# Designing a nanobody against GemA

The starting design is a 119-residue nanobody (VHH) that sets all three of its binding loops against a mostly helical surface of GemA, a protein from Hyphomicrobiales. Every structure and outcome described here is computed rather than measured.

Target sequence, possibly one domain of the protein: MTPKQIALIKVAKRQLGLTDDQYRALLLWAGGVESAKDLDAAGFERVMGYLTRLGFKSDWSKRTFGNRPGMASPKQVDLIRDLWRDYSGADDDAALGRWLERSYGVSSLRFLDAPAAQKAITGLRAMTRRKVARTA

Starting nanobody: EVQLLESGGGLVQPGGSLRLSCAASGRTSSILKMAWFRQAPGKERELVSEINGAGRTNYADSVKGRFTISRDNSKNTLYLQMNSLKPEDTAVYYCNAPALSGGRMVDYWGQGTLVTVSS

The predicted pose of the binder on its target:
């Protein structure tokens, strides 16, 4: 896990007022681990899903949407946001939404299906390569 | 196991007030947050308000400014102060407590208390 992901879980523990026992129980039962640092990617998403169900509000919970069959995965959503930030120089969800609407016909990441998410990833990588080549 | 028992419902005129209580018993340390839901006849159950372990609260837009949720952790009791009641607030009000039990998040519910707002 990254330090940012571990910090996010710790912020959630504080925001929700979880006791140490409740926090450890959540990590064990949803994540399969005794410490947040040991979570794998799937465990992290399960833990964050429960924290979001309990009312944790963050940029992650607004941006990632959890697991929805046939739709963009949480990993795809997060990668698209990261690629947009790298391309545009800003973490601007409104600008990303306008680009998605022009390019893929959806008003936000919430409505992007898994095939379209892969196309968006490929497209953003190509756009970033072209931008870097122009500024070299 | 967690048991929830609501009280305080009744008949009140429009503009009146009621205070609902929900007493929690059993394995109350497993409770992750507490909430009030309501269900009017022929409608789906809806969230009214919730309060978490840190004391953070949320309210449905329809009750903001009129209803106040609070919790007394020493008594394991949840309250809902309902002011400026409207006929649209008529419903059975349920106490809800998500809790960790046996590797799962389990919702516990009370039996409900009827609130009728009528002239």
């Amino acid at each position: 896990m990254t330090p940012k992901q571990i910090a996010l879980i710790k912020v959630a523990k504080r925001q929700l007022g979880l006791t140490d026992d409740q926090y450890r129980a959540l990590l064990l039962w949803a994540g399969g681990v005794e410490s947040a640092k040991d979570l794998d990617a799937a465990g992290f998403e399960r833990v964050m899903g429960y924290l979001t169900r309990l009312g944790f509000k963050s940029d992650w919970s607004k941006r990632t949407f959890g697991n929805r069959p046939g739709m963009a995965s949480p990993k795809q959503v997060d990668l698209i946001r990261d690629l947009w930030r790298d391309y545009s120089g800003a973490d601007d969800d409104a600008a990303l939404g306008r680009w998605l609407e022009r390019s893929y016909g959806v008003s936000s990441l919430r409505f992007l299906d898994a095939p379209a998410a892969q196309k968006a990833i490929t497209g953003l990588r190509a756009m970033t390569r072209r931008k870097v080549a122009r500024t070299a | 196991e967690v048991q929830l028992l609501e009280s305080g419902g009744g008949l009140v005129q429009p503009g009146g007030s009621l205070r609902l209580s929900c007493a929690a018993s059993g394995r109350t340390s497993s409770i992750l947050k507490m909430a009030w839901f309501r269900q009017a006849p022929g409608k789906e159950r809806e969230l009214v308000s919730e309060i978490n372990g840190a004391g953070r609260t949320n309210y449905a837009d329809s009750v903001k400014g009129r209803f106040t949720i609070s919790r007394d952790n020493s008594k394991n009791t949840l309250y809902l102060q309902m002011n400026s009641l409207k006929p649209e607030d008529t419903a059975v009000y349920y106490c809800n407590a998500p809790a960790l039990s046996g590797g799962r998040m389990v919702d516990y519910w009370g039996q409900g208390t009827l609130v009728t707002v009528s002239s």

Residues are numbered sequentially along each chain, not by an antibody scheme. In CDR1, the backbones of S29 and I31 hydrogen-bond to target Q22, while L32 rests against target Q22 and L54. In CDR2, N52 and G53 hydrogen-bond to the target backbone at Q15 and L16, respectively, and R56 lies against target Q15.

In CDR3, P98 meets target L54, L100 covers target A25 and W29, and M105 sits on target Y50 and L54. Binder D107 forms a salt bridge with target R53. Each mutant is made from, and compared with, the parent sequence, meaning the best design so far.

## Mutant 1

What does S29D/R104G do to the starting design?

Prediction: The pair is helpful, and this mutant becomes the parent sequence. Binder D29 keeps the hydrogen bond to target Q22, which uses its backbone and so does not require serine. Binder position 104 only grazes target W29, whether as arginine or glycine. These unchanged contacts do not explain the gain, and neither substitution can be credited alone.

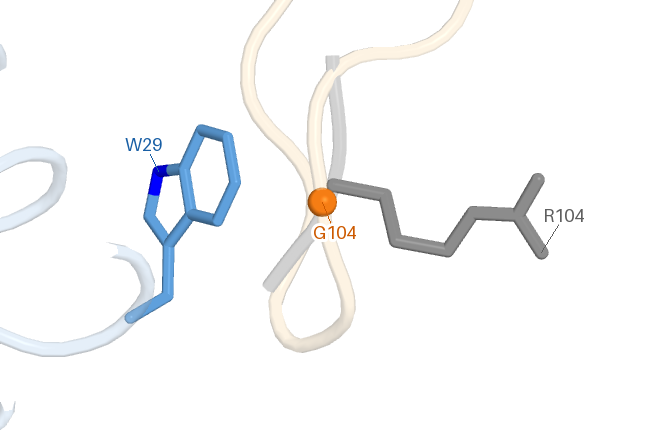
R104G near target W29, with the old side chain in gray, the new in orange and the target in blue. Here and below, any dashes link polar atoms that lie close in one sampled model; the description keeps to bonds found in a majority of the models.

## Mutant 2

How does the nanobody fare with I31N/K33Y?

Prediction: This change is very harmful. In the parent sequence, the I31 backbone bonds to target Q22 and K33 lightly touches target R53 and L54, but the mutant cannot be placed reliably. Losing a hydrophobic side chain or adding a bulky ring may disturb CDR1.

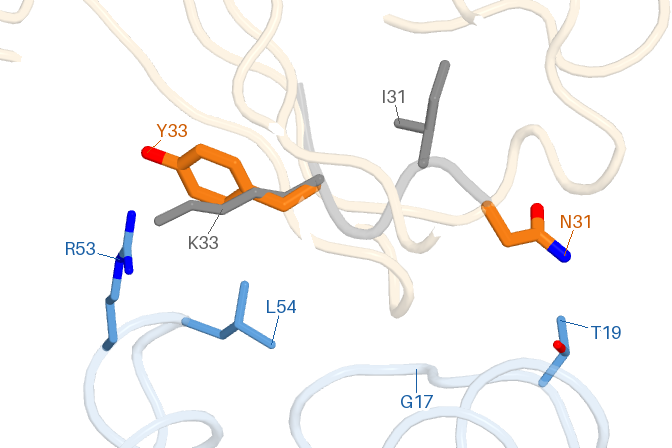
I31N and K33Y overlaid on the parent pose, with target G17, T19, R53 and L54.

## Mutant 3

What follows from N52T/R56W/G104A?

Prediction: Together they do great harm. Binder N52 normally bonds to the backbone of target Q15 and leans on target L16, while R56 lies along target Q15 and G104 skims target W29. No convincing complex emerges for the mutant. Threonine, shorter and branched, may fail to reach asparagine's bonding partner, though the other substitutions could also be responsible.

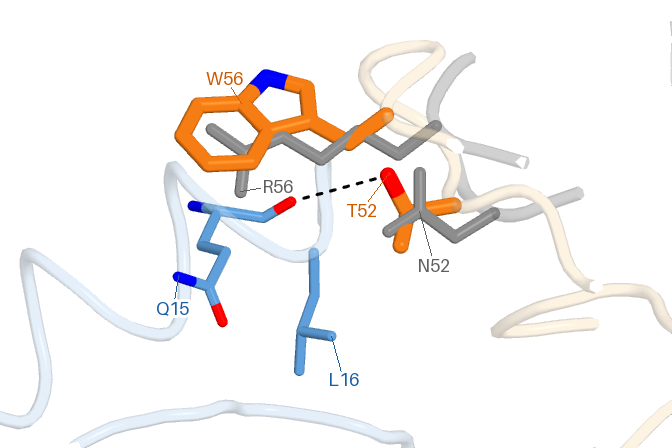
N52T and R56W beside target Q15 and L16.

## Mutant 4

What is the effect of G103M on its own?

Prediction: It is harmless but brings no gain, so the parent sequence stays. Binder G103 has no steady contact, and methionine only brushes target W29. Meanwhile, binder L100 loses its packing against that tryptophan. The added hydrophobic side chain seems to find little target surface to cover.

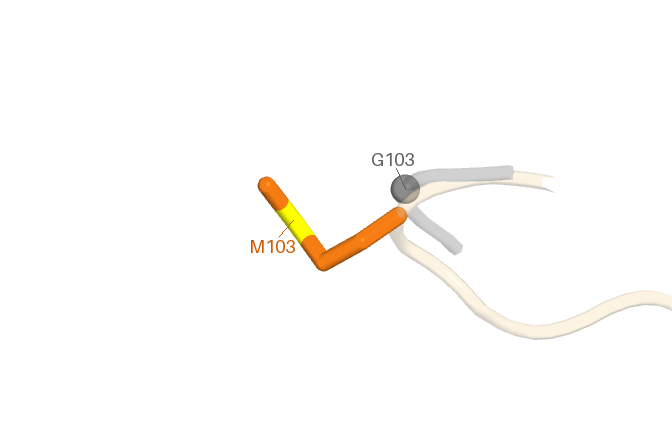
G103M with the parent overlaid on the mutant pose and no target residue near enough to draw.

## Mutant 5

How does R56Q/G104R/M105L compare with the parent sequence?

Prediction: The combination is harmful and is dropped. Binder R104 now lies against target W29, but Q56 only grazes target Q15, where arginine packed. Binder M105 spans target W29, Y50, R53 and L54, whereas leucine here retains only Y50. The lost packing plausibly outweighs the new contact, without singling out any one substitution.

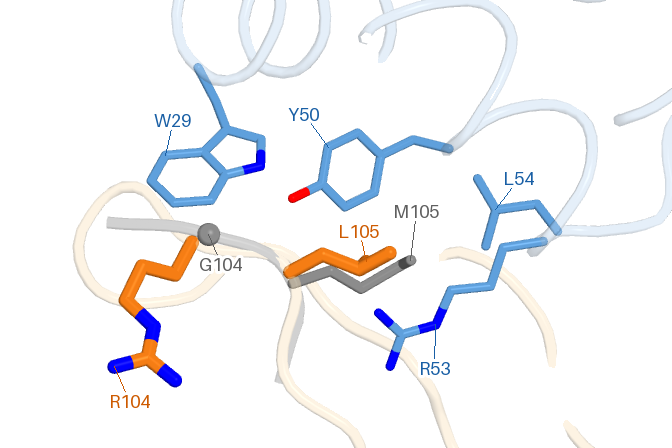
M105L and G104R with target W29, Y50, R53 and L54.

## Mutant 6

What happens with I31F/R56P/G104N?

Prediction: These substitutions are severely harmful. The parent's I31 backbone bond to target Q22, R56 packing on target Q15 and faint G104 contact with target W29 give way to an uncertain placement. Proline restricts the backbone and removes an amide hydrogen, which could distort CDR2, but its effect is not isolated.

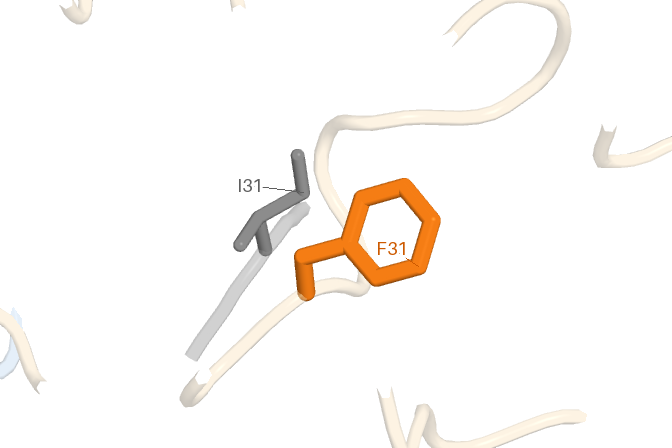
I31F, with no target residue close enough to show.

## Mutant 7

Where does D29H/R56K/G104D leave the design?

Prediction: The set is harmful, and the parent sequence stands. Binder H29 preserves the backbone bond to target Q22, but K56 has no steady contact to replace arginine's with target Q15. Position 104 shifts its light touch from target W29 to Y50, and binder M105 comes away from W29. Since lysine is also positive, charge alone may not be enough at binder position 56.

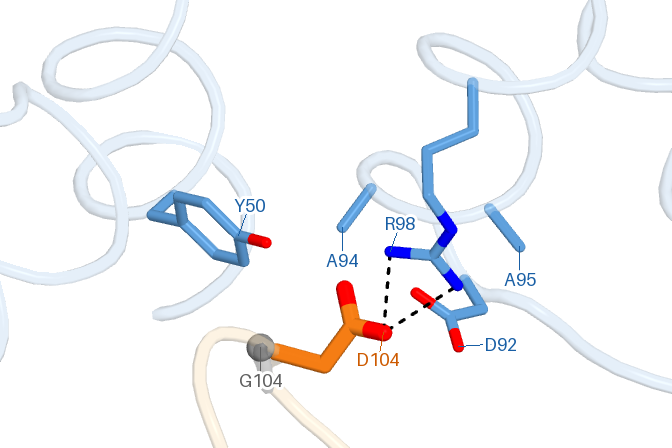
G104D with target Y50, D92, A94, A95 and R98, the parent overlaid on the mutant pose.

## Mutant 8

What does the single substitution A54I do?

Prediction: It is very harmful. Binder A54 sits lightly against target R14, Q15, L16 and G17, where a helix ends, and with isoleucine no dependable binding arrangement is found. A larger, branched side chain probably lacks room here and could pry apart the neighboring CDR2 hydrogen bonds.

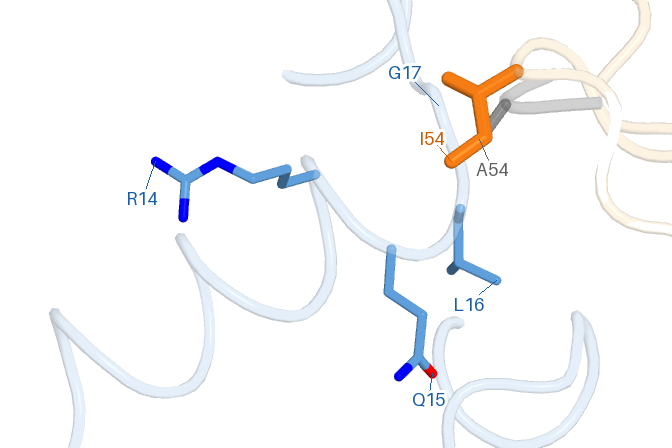
A54I overlaid on the parent pose, with target R14, Q15, L16 and G17.

## Mutant 9

How does the design respond to A54Y/L100Y/M105V?

Prediction: The harm is large. In the parent sequence, A54 borders target R14 through G17, L100 covers target Q22, A25, L26 and W29, and M105 spans target W29, Y50, R53 and L54. The mutant has no trustworthy fit. Crowding at binder position 54 would agree with A54I, although the CDR3 changes may contribute.

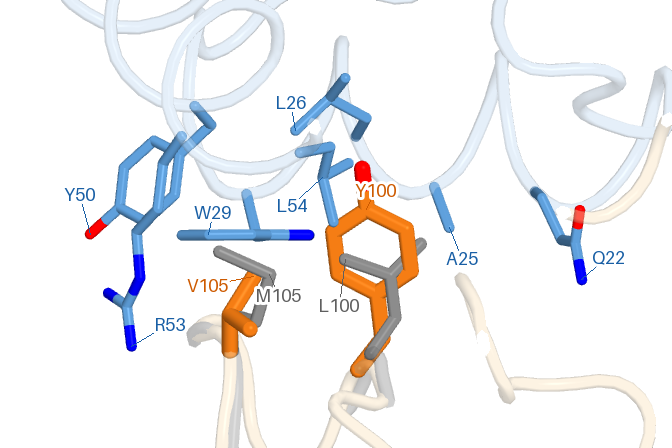
L100Y and M105V overlaid on the parent pose, with target Q22, A25, L26, W29, Y50, R53 and L54.

## Mutant 10

What comes of L100F alone?

Prediction: This substitution is essentially neutral and is not kept. Leucine reaches target Q22, A25, L26 and W29, while phenylalanine settles only on L26. Binder R56 also loses its packing against target Q15. The contacts do not explain why the mutant holds level despite these losses.

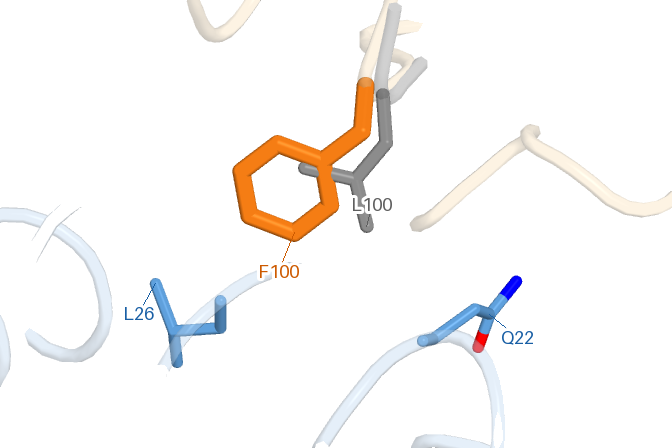
L100F with target Q22 and L26, the parent overlaid on the mutant pose.

## Mutant 11

What difference does G104I make?

Prediction: It is harmful, so glycine stays. Either residue makes only glancing contact with target W29, and the mutant even gains a hydrogen bond from binder N58 to target K57. The contacts therefore do not account for the decline. One possibility is that CDR3 prefers a backbone shape that glycine adopts more easily than isoleucine.

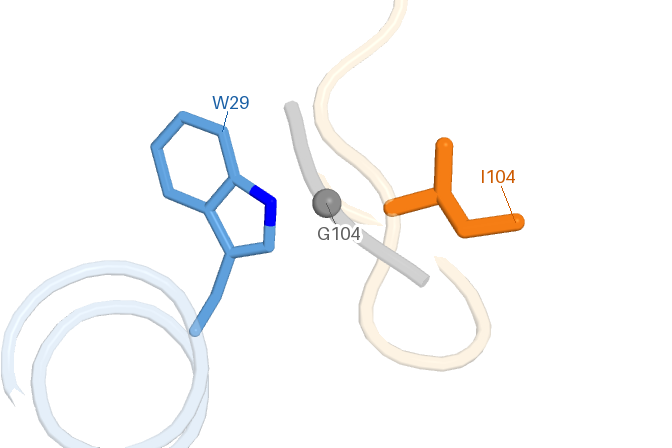
G104I near target W29, the parent overlaid on the mutant pose.

## Mutant 12

What if two glycines are replaced, as in G53V/G104W?

Prediction: The pair is highly harmful. Binder G53 bonds backbone to backbone with target L16, and G104 just reaches target W29, whereas the mutant's position on the target is unresolved. Such a close approach between backbones may leave no space for valine, and tryptophan may separately disturb CDR3.

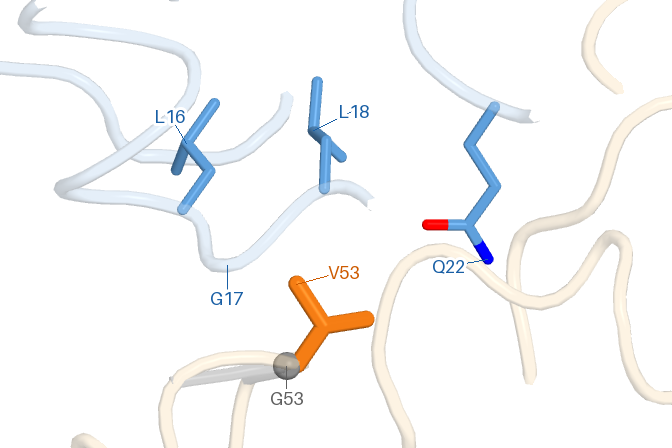
G53V overlaid on the parent pose, with target L16, G17, L18 and Q22.

## Mutant 13

What does G102R/G103M/M105L do in CDR3?

Prediction: The trio is helpful and gives the new parent sequence. Binder R102 lies against target W29, which glycine scarcely reached, while position 103 still has no steady contact. Binder L105 gives up W29 but holds target Y50, R53 and L54, and L100 gains contact with Y50.

Arginine's long chain and flat, charged tip suit an aromatic ring, so R102 may take over methionine's role at target W29. That remains an inference: G103M is neutral alone, and M105L also appears in a harmful combination.

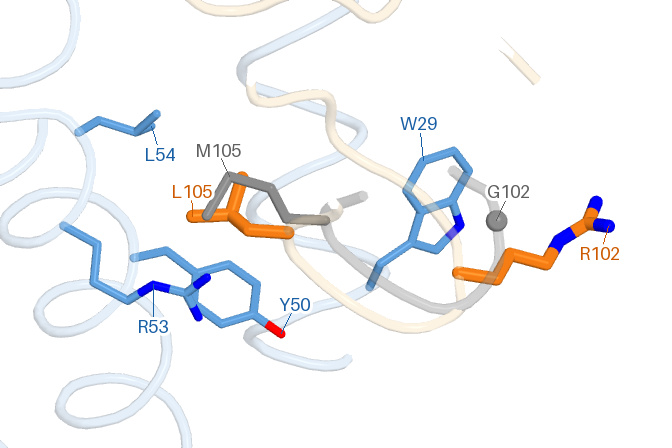
M105L and G102R with target W29, Y50, R53 and L54.

## Mutant 14

How does A54N/L105F turn out?

Prediction: It is strongly harmful. The parent's A54 skirts target R14 through G17, and its L105 rests on target Y50, R53 and L54, but the mutant yields no reliable complex. Asparagine is polar, unlike isoleucine, which suggests that size is the shared problem at binder position 54. Phenylalanine could also crowd the site leucine fills.

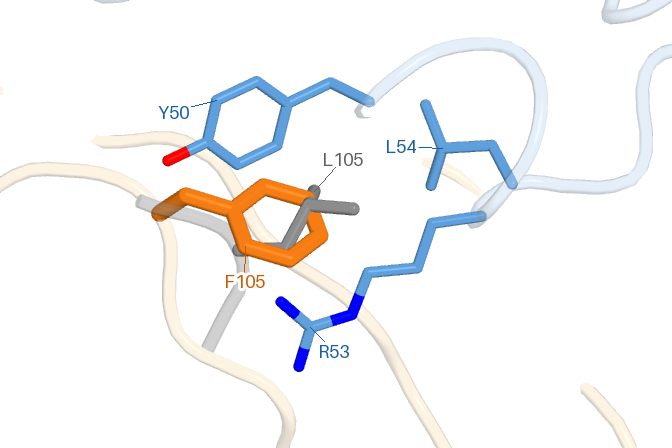
L105F beside target Y50, R53 and L54.

## Mutant 15

What is the result of S30A/G53Y/A54N?

Prediction: These changes are very harmful. Binder S30 has only a marginal contact with target Q22, while G53 bonds to the backbone of target L16 and A54 lies close by. The mutant cannot be positioned with confidence. Enlarging both small CDR2 residues probably blocks their close approach, consistent with the earlier mutants at these positions.

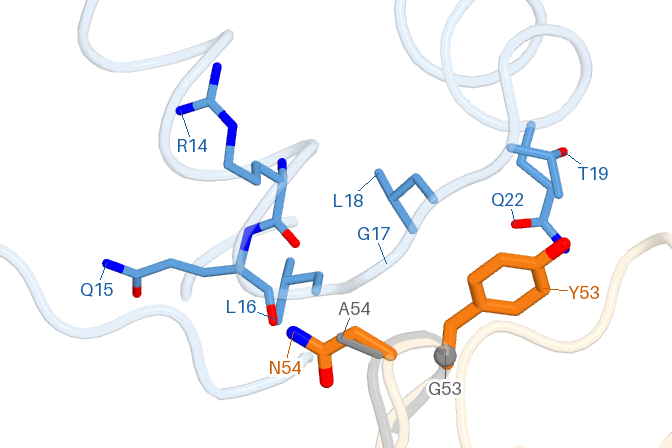
G53Y and A54N overlaid on the parent pose, with target R14 through T19 and Q22.

## Mutant 16

How does P98I affect the design?

Prediction: The substitution is helpful and joins the parent sequence. Proline and isoleucine both touch target L54 only lightly here. The visible gain lies elsewhere, as binder D107 recovers the salt bridge to target R53 seen in the starting design. Removing proline's backbone constraint may let CDR3 bring those charges together.

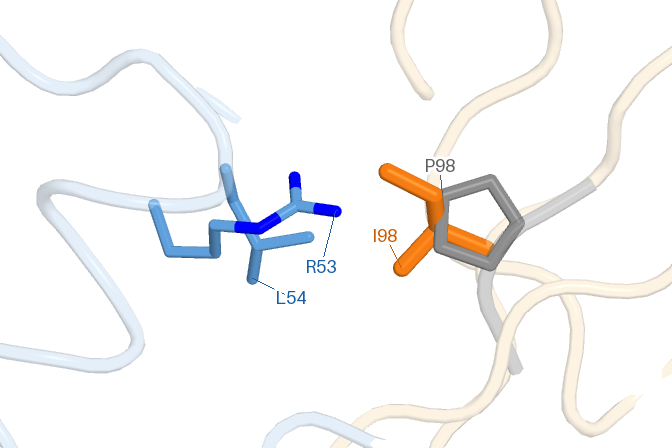
P98I with target R53 and L54, the earlier binder overlaid on the mutant pose.

## Mutant 17

What does L100F/R102I bring?

Prediction: The pair is very harmful and is discarded. Binder L100 covers target A25, L26, W29 and Y50, with R102 also against W29, but the mutant finds no credible placement. L100F was neutral in an earlier parent, which casts suspicion on R102I. However, the loop has since changed, and the damage may come from altering both partners of W29 at once.

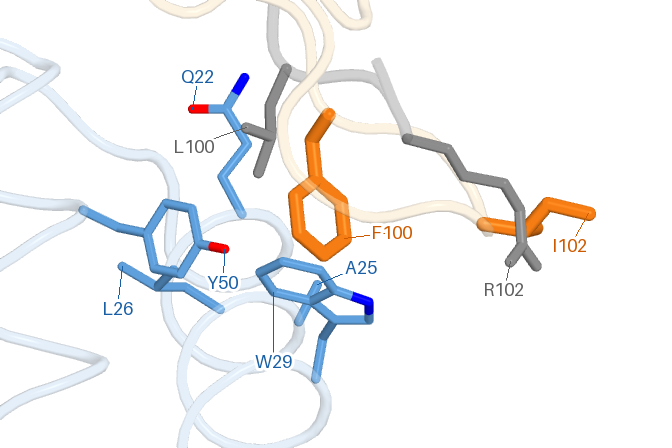
L100F and R102I with target Q22, A25, L26, W29 and Y50.

## Which design comes out best?

Mutant 16 is the best overall, carrying S29D/P98I/G102R/G103M/R104G/M105L. It is predicted to be far better than the starting design, with moderate confidence in its modelled interface.

Final nanobody: EVQLLESGGGLVQPGGSLRLSCAASGRTDSILKMAWFRQAPGKERELVSEINGAGRTNYADSVKGRFTISRDNSKNTLYLQMNSLKPEDTAVYYCNAIALSRMGLVDYWGQGTLVTVSS

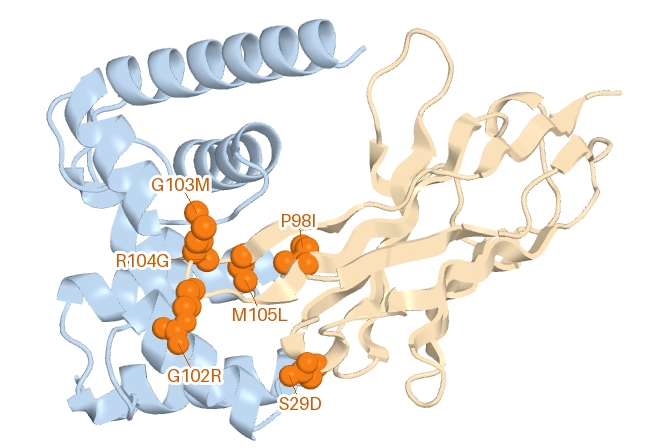
The whole final complex, with the target in pale blue, the binder in pale orange and side chains that differ from the start as orange spheres.

## What does GemA want from a binder?

The predictions favor a compact CDR2 against target R14 through G17, with binder N52 and G53 supplying hydrogen bonds, a small A54, and the long R56 side chain along target Q15. CDR1 holds target Q22 through the backbones of D29 and I31, with hydrophobic L32 against target Q22 and L54, and K33 bonding to the backbone of target L54.

In CDR3, they favor leucines at 100 and 105 over the largely hydrophobic patch of target A25, L26, W29, Y50 and L54. Binder R102 covers target W29 and acidic D107 pairs with target R53, while I98 and G104 appear to help indirectly, perhaps through loop shape.

Above all, the predictions argue against added bulk at binder position 54, and probably at 53, which is changed only alongside other positions. Isoleucine at 104 is also disfavored, as is every tested combination that replaces binder I31 or R56. A lightly contacting position on this interface should not be assumed to have room for a larger side chain.